# Side-chain changes in an antibody Fv modelled against a transposase family protein

The target is a transposase family protein from Gammaproteobacteria, possibly a single domain of it. The site comprises a loop from Gly40 to Gly43 and neighbouring helices, which carry Val37, Trp44 and Ser79. It is markedly acidic, with Glu42, Glu45, Asp46, Glu48 and Asp49 close together.

Target sequence: MELKKLMEHISIIPDYRQTWKVEHKLSYILLLTICAVISGAEGWEDIEDFGETHLDFLKQYGDFENGIPVHDTIARVVSCIS

Starting antibody Fv: VH: QVQLQQSDAELVKPGASVKISCKASGYTFTSYRMHWAKQKPEQGLEWIGYIRPYYGDTKYNEKFKGKATLTADKSSSTAYMQLNSLTSEDSAVYFCKRWPGGHWGQGTTLTVSS VL: DIQMTQSPASLSVSVGETVTITCRASENVEFFVAWYQQKQGKSPQLLVYATSMLKDGVPSRFSGSGSGTQYSLKINSLQSEDFGSYYCQHAADAPYTFGGGTRLEIK

Folding the sequences together gives this model.
């Protein structure tokens, strides 16, 4: 519902990474980050923990077949967008 | 309701060790990292490290490696911090904190005195 | 290690005034900056996390802002219960250091 609108906006952000080596699409990492922060995440490790504890919910909106990225990966990917 | 109940204040001699406890209630203890911080009078706050109770792994501020050892007991939902080789510089209030949601223990005052 | 330089160290103001406390990080901390209030003899209490996310139950007169290396906590229309000490903390890369604190006193 509101997440579907969010995913539409996130999905237009170009992924700057090498696509052949990417385990998680940028839009899915951004979805994870936004949902975690809204839910009280105070740091990158909290985002990873949110993903692990809410994996079934996240799978409804993104491809997390490779599980949740580790926090260093989340931090690196999100930091490079800006 | 999330609560973090810390052990009582300690008065100890230099060279001793102390183990401060932080008993968690009102949430799933193993789902969240437990952080620890030190506050000396008039000197502000320092982050010590965290533990993941489910896995038992830790991350430390380099300043506190060898000084502090973080552990957790899943069966009692209790996190512990052991401080070794105590000196007067270790006299402080120590807090546990669960990071998502900003939940702090009430603090444990440690006084190291001859 | 990323250092958080917090200013001012102390501030004396009247009820009803607007206060701004700042923290400058020595490196980009993205948006993971939290603000805490601490009353004497008590634990710190979270006010703001992730730069601008207000913790549930915190009055809307508190707001956070910033990006990169510059972050601020603003208190509009100060109330008597707002005096105490304030600290920032980053969570960008360990160690997760705190600012030196700001003591807010009522004039």

Numbering is sequential along each chain, and antibody residues are labelled heavy or light. All structures and binding outcomes here come from computation, not measurement.

At the start, heavy Arg33, Arg52, Lys59 and Lys97 form salt bridges with the target's acidic residues, while light Glu30, Phe31 and Phe32 lie against target Trp44. Each mutant is made from, and compared with, the best design so far, called the working design.

## Mutant 1

Changing heavy tryptophan 99 to glycine and light glutamate 30 to phenylalanine leaves the prediction about level. Heavy position 99, in CDR-H3, gives up most of its contact with target Glu42. Light Phe30, in CDR-L1, still rests on target Trp44 and Ser79 but cannot hydrogen-bond to the serine. New contacts from heavy Tyr32, Arg33 and Tyr50 may offset these losses. The starting design stays.

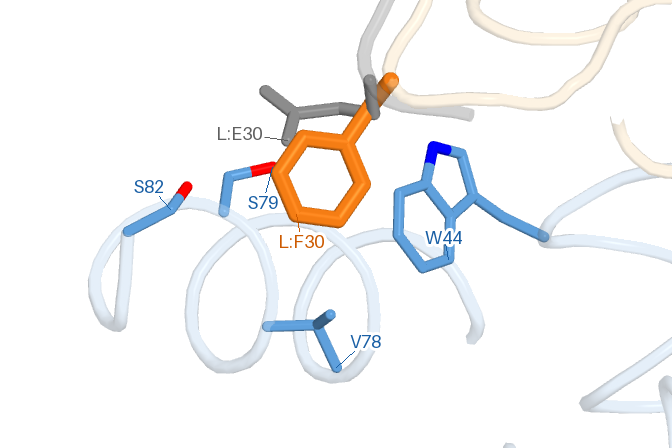
Light glutamate 30 to phenylalanine near target Trp44 and Ser79, with the old side chain gray, the new one orange and target residues blue. Dashes in these pictures mark polar contacts in a single prediction; the discussion ignores those that don't recur across predictions.

## Mutant 2

With light phenylalanine 31 to threonine and light phenylalanine 32 to glutamine, the mutant comes out behind in the prediction. No reliable pose emerges. Both rings lay against target Trp44, and light Phe32 also reached target Val37 and Ile47, so polar replacements probably suit this hydrophobic patch poorly.

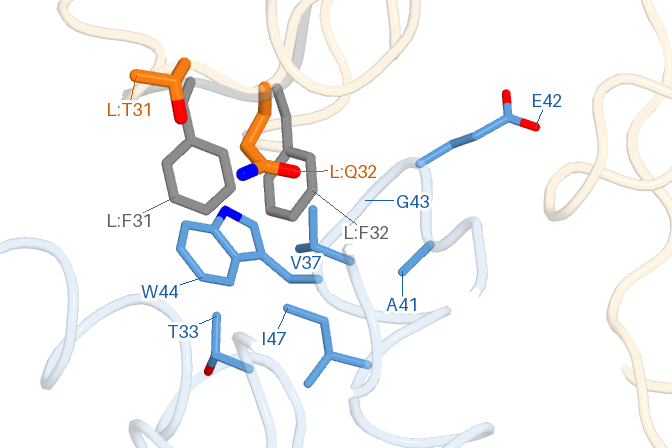
Light phenylalanine 31 to threonine and phenylalanine 32 to glutamine, overlaid on the earlier pose near target Val37, Trp44 and Ile47.

## Mutant 3

Light tyrosine 49 to phenylalanine, together with light alanine 91 to valine, falls behind in the prediction. Its placement is uncertain. Light Tyr49, a framework residue, hydrogen-bonded to the backbone of target Val37, which phenylalanine's side chain cannot do. Light Ala91 only grazed target Glu42 to Trp44, where a branched valine might be crowded. Either change could be responsible.

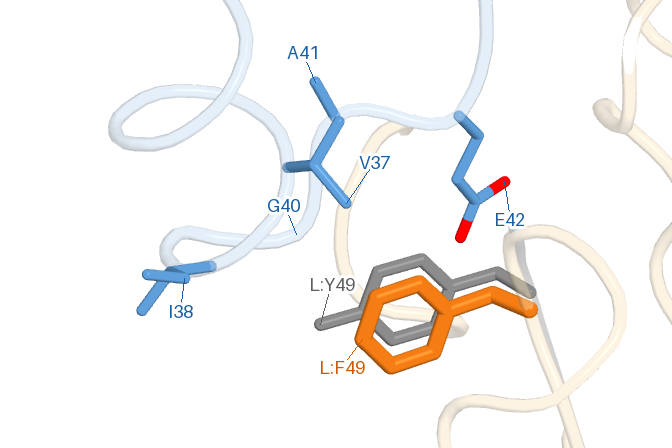
Light tyrosine 49 to phenylalanine beside target Val37 and Gly40.

## Mutant 4

Pairing light glutamate 30 to arginine with light tyrosine 49 to phenylalanine comes out behind in the prediction. Again the complex cannot be placed reliably. Light Glu30 had touched target Trp44 and hydrogen-bonded to Ser79, neither of which offers arginine a countercharge. The missing tyrosine hydroxyl, shared with mutant 3, is a plausible cause but is never tested alone.

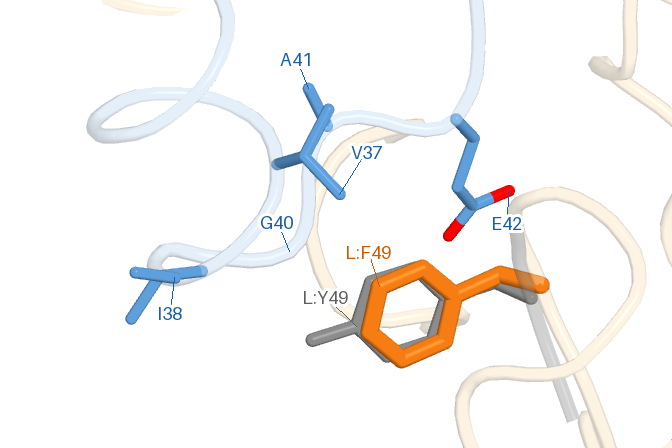
Light tyrosine 49 to phenylalanine near target Val37, Ile38 and Gly40.

## Mutant 5

Heavy serine 31 to aspartate puts the design behind in the prediction. The serine, in CDR-H1, only brushed target Asp49 and Thr53, and the mutant has no dependable pose. Repulsion between the new carboxylate and target Asp49 is a reasonable inference.

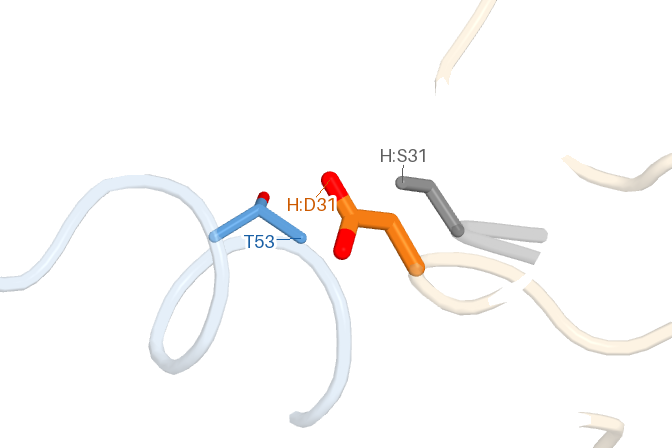
Heavy serine 31 to aspartate beside target Thr53.

## Mutant 6

Light tyrosine 96 to arginine comes out ahead in the prediction. The tyrosine, in CDR-L3, hydrogen-bonded to target Glu45, whereas arginine forms salt bridges with both Glu45 and Asp46. Heavy Arg33 also gains a hydrogen bond to the target Glu45 backbone. Matching the acidic pair apparently outweighs some lost packing by heavy Pro100 and light Glu30. This becomes the working design.

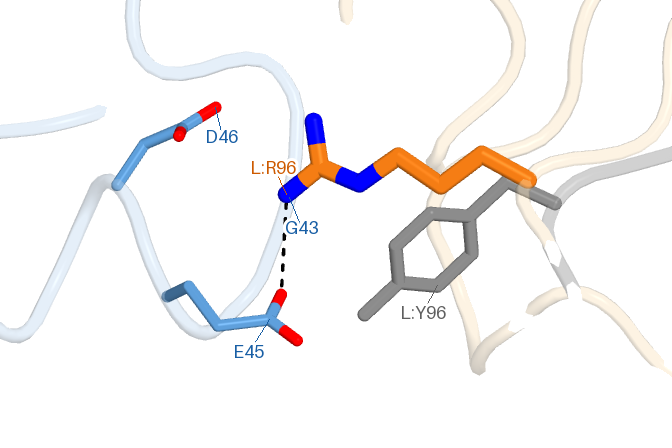
Light tyrosine 96 to arginine facing target Glu45 and Asp46.

## Mutant 7

The prediction puts heavy proline 100 to glycine ahead. Proline rested on target Gly40, while glycine only skims Ser39, Gly40 and Glu42, so the contacts do not explain the gain. Glycine may let CDR-H3 fit the target loop with less strain. The change is carried forward.

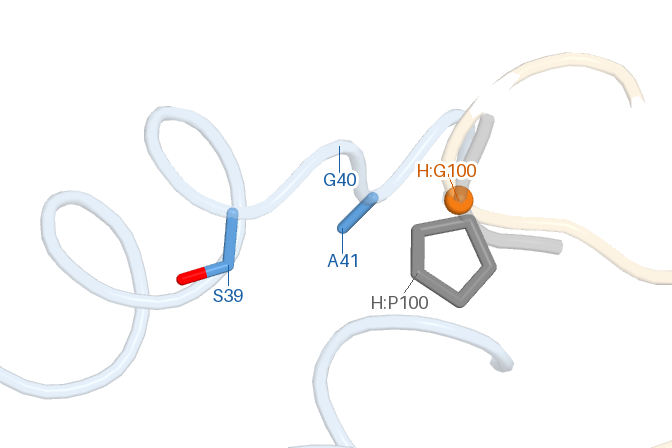
Heavy proline 100 to glycine beside target Ser39, Gly40 and Ala41.

## Mutant 8

Heavy arginine 52 to valine, with heavy glycine 100 to proline, comes out far behind in the prediction. Valine loses the CDR-H2 salt bridge to target Glu48 and finds no lasting contact. Proline returns to target Gly40, undoing the previous change, and heavy Arg33 loses its bond to the target Glu45 backbone. Both changes probably contribute.

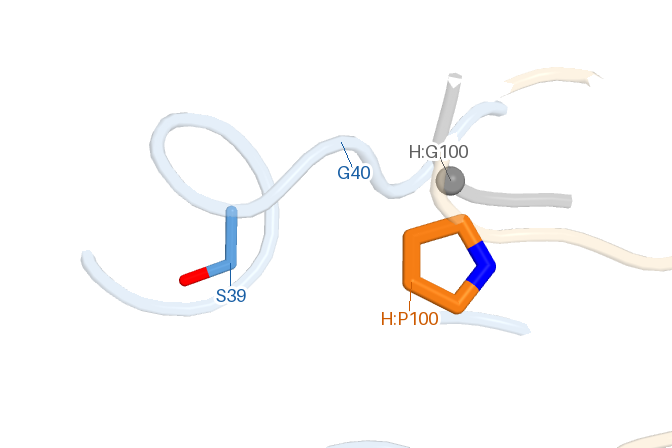
Heavy glycine 100 to proline near target Ser39 and Gly40.

## Mutant 9

Combining heavy tryptophan 99 to glutamate with light arginine 96 to tyrosine leaves the mutant far behind in the prediction. No credible pose results. In the working design, heavy Trp99 spreads across target Gly40 to Glu42, Asp46, Asp49 and Phe50, and hydrogen-bonds to Asp49. Glutamate would add negative charge among these acids just as the light Arg96 salt bridges are removed.

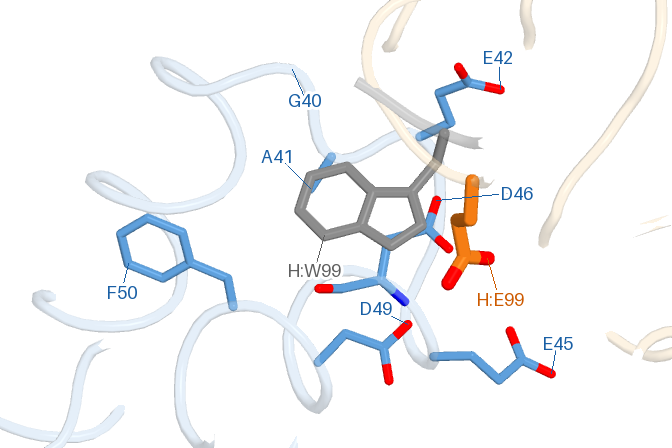
Heavy tryptophan 99 to glutamate, overlaid on the earlier pose near target Glu42, Asp46, Asp49 and Phe50.

## Mutant 10

With heavy tryptophan 99 to glycine and light phenylalanine 32 to leucine, the design moves ahead in the prediction. Heavy Gly99 sheds the tryptophan's broad contact, and heavy Ser31 and Arg33 lose some contacts too. However, the backbones of heavy Gly101 and Gly102 now hydrogen-bond to target Glu42, and Gly101 also to the target Gly40 backbone. Light Leu32 keeps Gly43 and Trp44 of the target covered while releasing Glu42 and Ile47.

A closer backbone fit may explain the gain, though the changes cannot be separated and heavy Gly99 brought no net benefit in mutant 1. Both enter the working design.

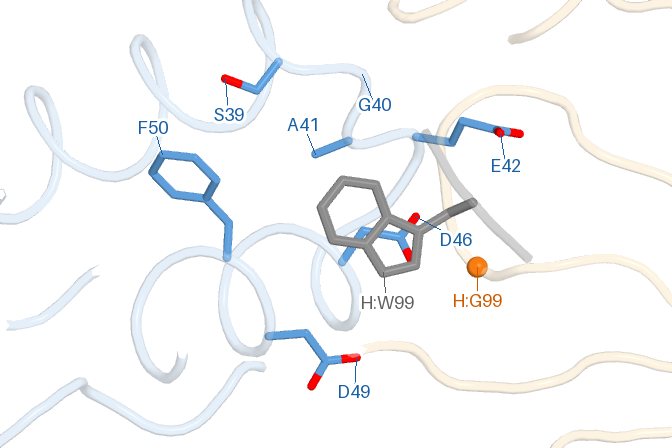
Heavy tryptophan 99 to glycine near target Gly40, Glu42, Asp46 and Asp49.

## Mutant 11

Heavy glycine 99 to histidine lands far behind in the prediction. Glycine scarcely met target Asp46, and with histidine the pose is unresolved. Size alone is an incomplete explanation, since tryptophan fitted earlier. The loop's present arrangement may depend on glycine.

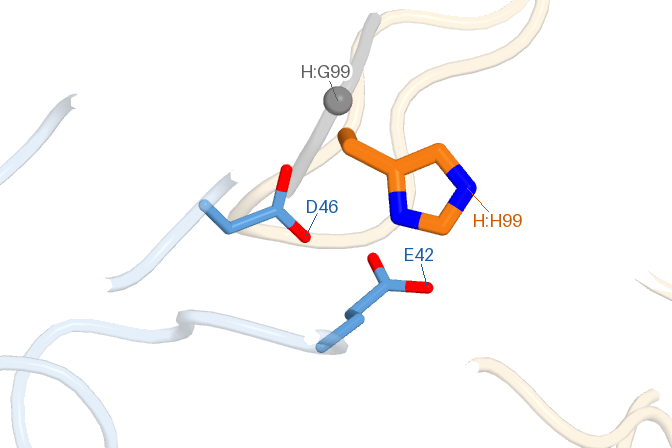
Heavy glycine 99 to histidine near target Glu42 and Asp46.

## Mutant 12

The combination of heavy tyrosine 50 to methionine and heavy glycine 101 to phenylalanine comes out far behind in the prediction. Methionine still lies against target Glu45. Phenylalanine keeps the backbone hydrogen bonds and adds packing on target Ser39 and Gly40, but light Tyr49 loses contact with target Ala41 and Glu42. The new ring may crowd that region, although the contacts hardly account for so large a drop.

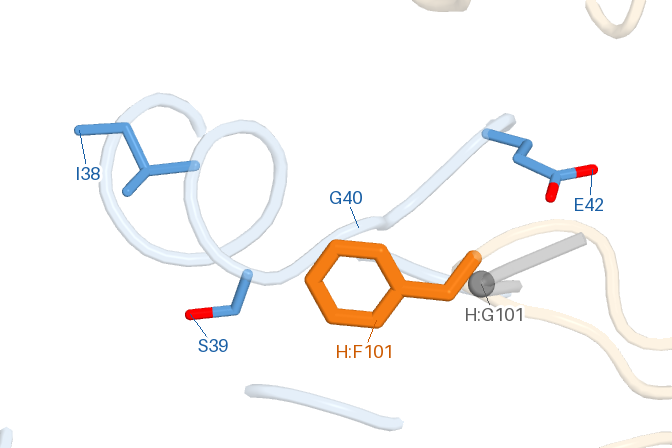
Heavy glycine 101 to phenylalanine beside target Ser39, Gly40 and Glu42.

## Mutant 13

Changing heavy arginine 33 to tyrosine and light arginine 96 to tyrosine sets the design far behind in the prediction. It has no trustworthy pose. Heavy Arg33, in CDR-H1, paired with target Glu48 and Asp49, and light Arg96 with Glu45 and Asp46. Neutral rings presumably leave much of this negative charge uncompensated.

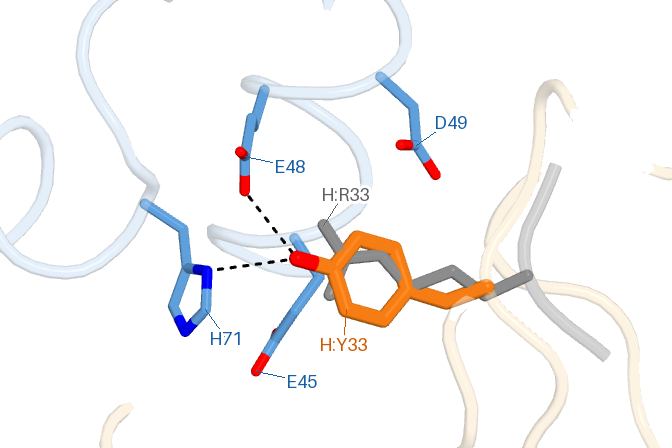
Heavy arginine 33 to tyrosine near target Glu45, Glu48 and Asp49.

## Mutant 14

Heavy glycine 101 to valine plus light alanine 91 to serine comes out behind in the prediction. Light Ser91 stays as marginal a contact as alanine. Valine keeps the backbone bond to target Gly40 and adds packing, but heavy positions 101 and 102 stop hydrogen-bonding to target Glu42. Light Tyr49 again loses target Ala41 and Glu42. New hydrogen bonds from heavy Gly100 and light Glu30 apparently do not compensate.

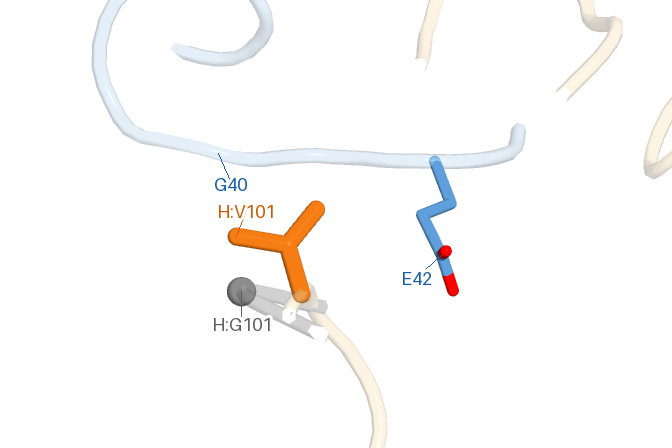
Heavy glycine 101 to valine beside target Gly40 and Glu42.

## Mutant 15

The prediction places heavy tyrosine 50 to asparagine, with heavy glycine 101 to alanine, behind the working design. Asparagine replaces packing on target Glu45 with a hydrogen bond, and the pose shifts. Heavy Arg33 trades its salt bridge with target Glu48 for one with Glu45, which heavy Lys59 also engages. Heavy Ala101 keeps its bond to target Gly40, but both it and light Tyr36 lose theirs to Glu42. Poorer anchoring of that glutamate may contribute.

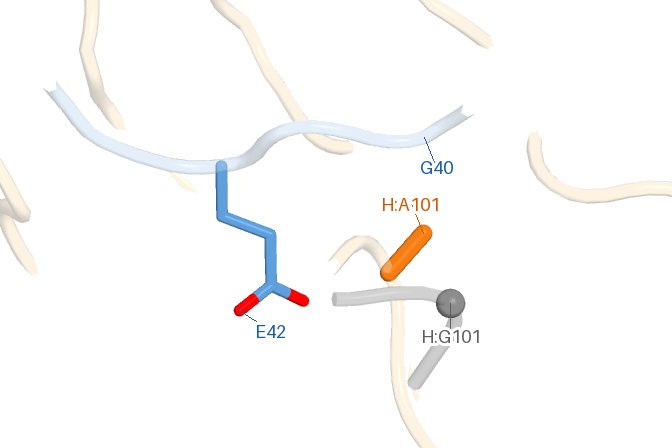
Heavy glycine 101 to alanine near target Gly40 and Glu42, with the earlier binder overlaid on the new pose.

## Mutant 16

Heavy serine 31 to phenylalanine and light glutamate 30 to valine together come out ahead in the prediction. Heavy Phe31 packs against target Thr53, which serine scarcely reached. Light Val30 retains contact with target Trp44 and Ser79 while removing a negative charge from an antibody facing an acidic site. Either could supply the gain, and both are kept.

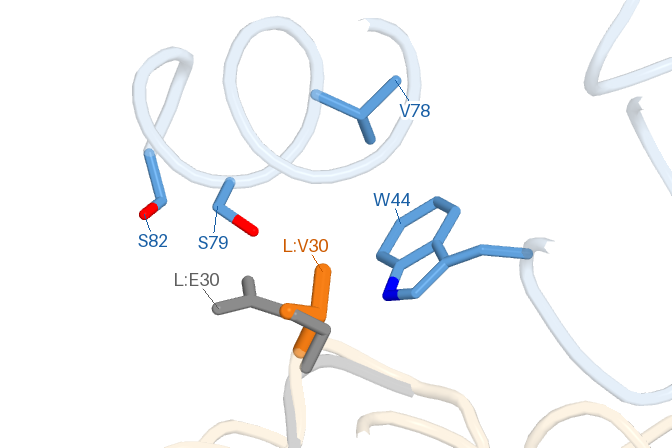
Light glutamate 30 to valine beside target Trp44 and Ser79.

## Mutant 17

Heavy arginine 33 to asparagine comes out far behind in the prediction. The shorter, neutral side chain hydrogen-bonds to target Asp49 but loses the salt bridges to Glu48 and Asp49 and the packing on Glu45. Heavy Arg52 picks up target Asp49 and Glu52, while light Tyr49 and Met53 lose some packing. This lone change suggests that arginine's charge and reach matter here.

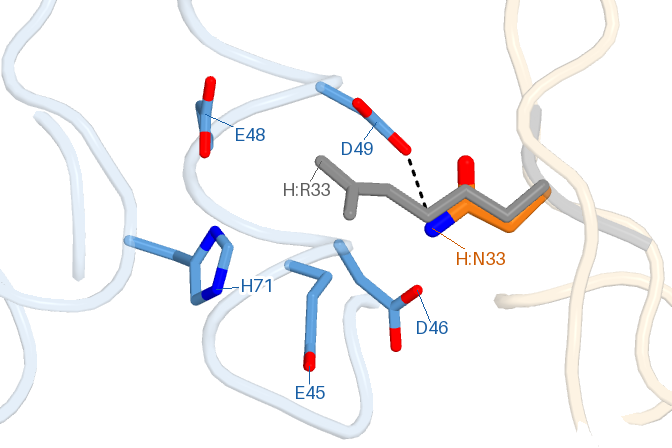
Heavy arginine 33 to asparagine near target Glu45, Glu48 and Asp49.

## The final design

Mutant 16 is the best overall and comes out far ahead of the start in the prediction, with moderate confidence in its modelled interface. It carries heavy Phe31, Gly99 and Gly100, and light Val30, Leu32 and Arg96.

Final sequence: VH: QVQLQQSDAELVKPGASVKISCKASGYTFTFYRMHWAKQKPEQGLEWIGYIRPYYGDTKYNEKFKGKATLTADKSSSTAYMQLNSLTSEDSAVYFCKRGGGGHWGQGTTLTVSS VL: DIQMTQSPASLSVSVGETVTITCRASENVVFLVAWYQQKQGKSPQLLVYATSMLKDGVPSRFSGSGSGTQYSLKINSLQSEDFGSYYCQHAADAPRTFGGGTRLEIK

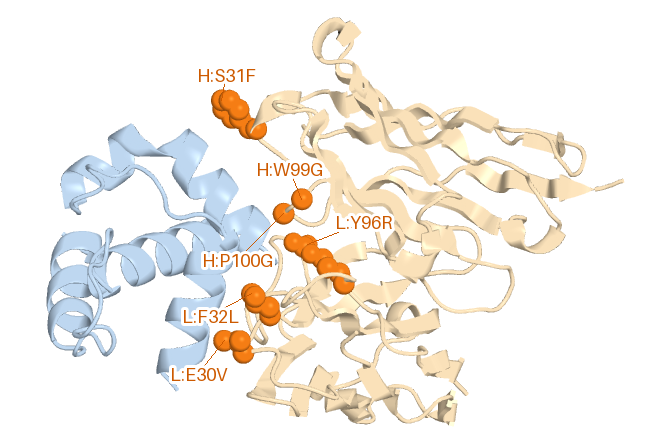
The whole final complex, with the target pale blue, the binder pale orange and side chains that differ from the start as orange spheres.

## What the target wants from a binder

The predictions favor long, positive side chains against the acidic helix: heavy Arg33 for target Glu48 and Asp49, and light Arg96 for Glu45 and Asp46. Each is supported by a single change. Heavy Tyr50 adds packing on target Glu45.

At the target loop, they favor glycines at heavy positions 99 to 102, with backbone hydrogen bonds to target Gly40 and Glu42. Heavy Lys97 and light Tyr36 also hold Glu42. Every replacement of heavy Gly101 falls behind, though always alongside another change.

Around target Trp44 and Val37, the preferred surface is hydrophobic, formed by light Val30, Phe31, Leu32 and Met53, with light Tyr49 offering its hydroxyl to the Val37 backbone. Heavy Phe31 covers target Thr53. The predictions disfavor removing the two central arginines, adding carboxylates near target Asp49, placing polar residues at light 31 and 32 together, and adding bulk to the glycine stretch merely to gain contact.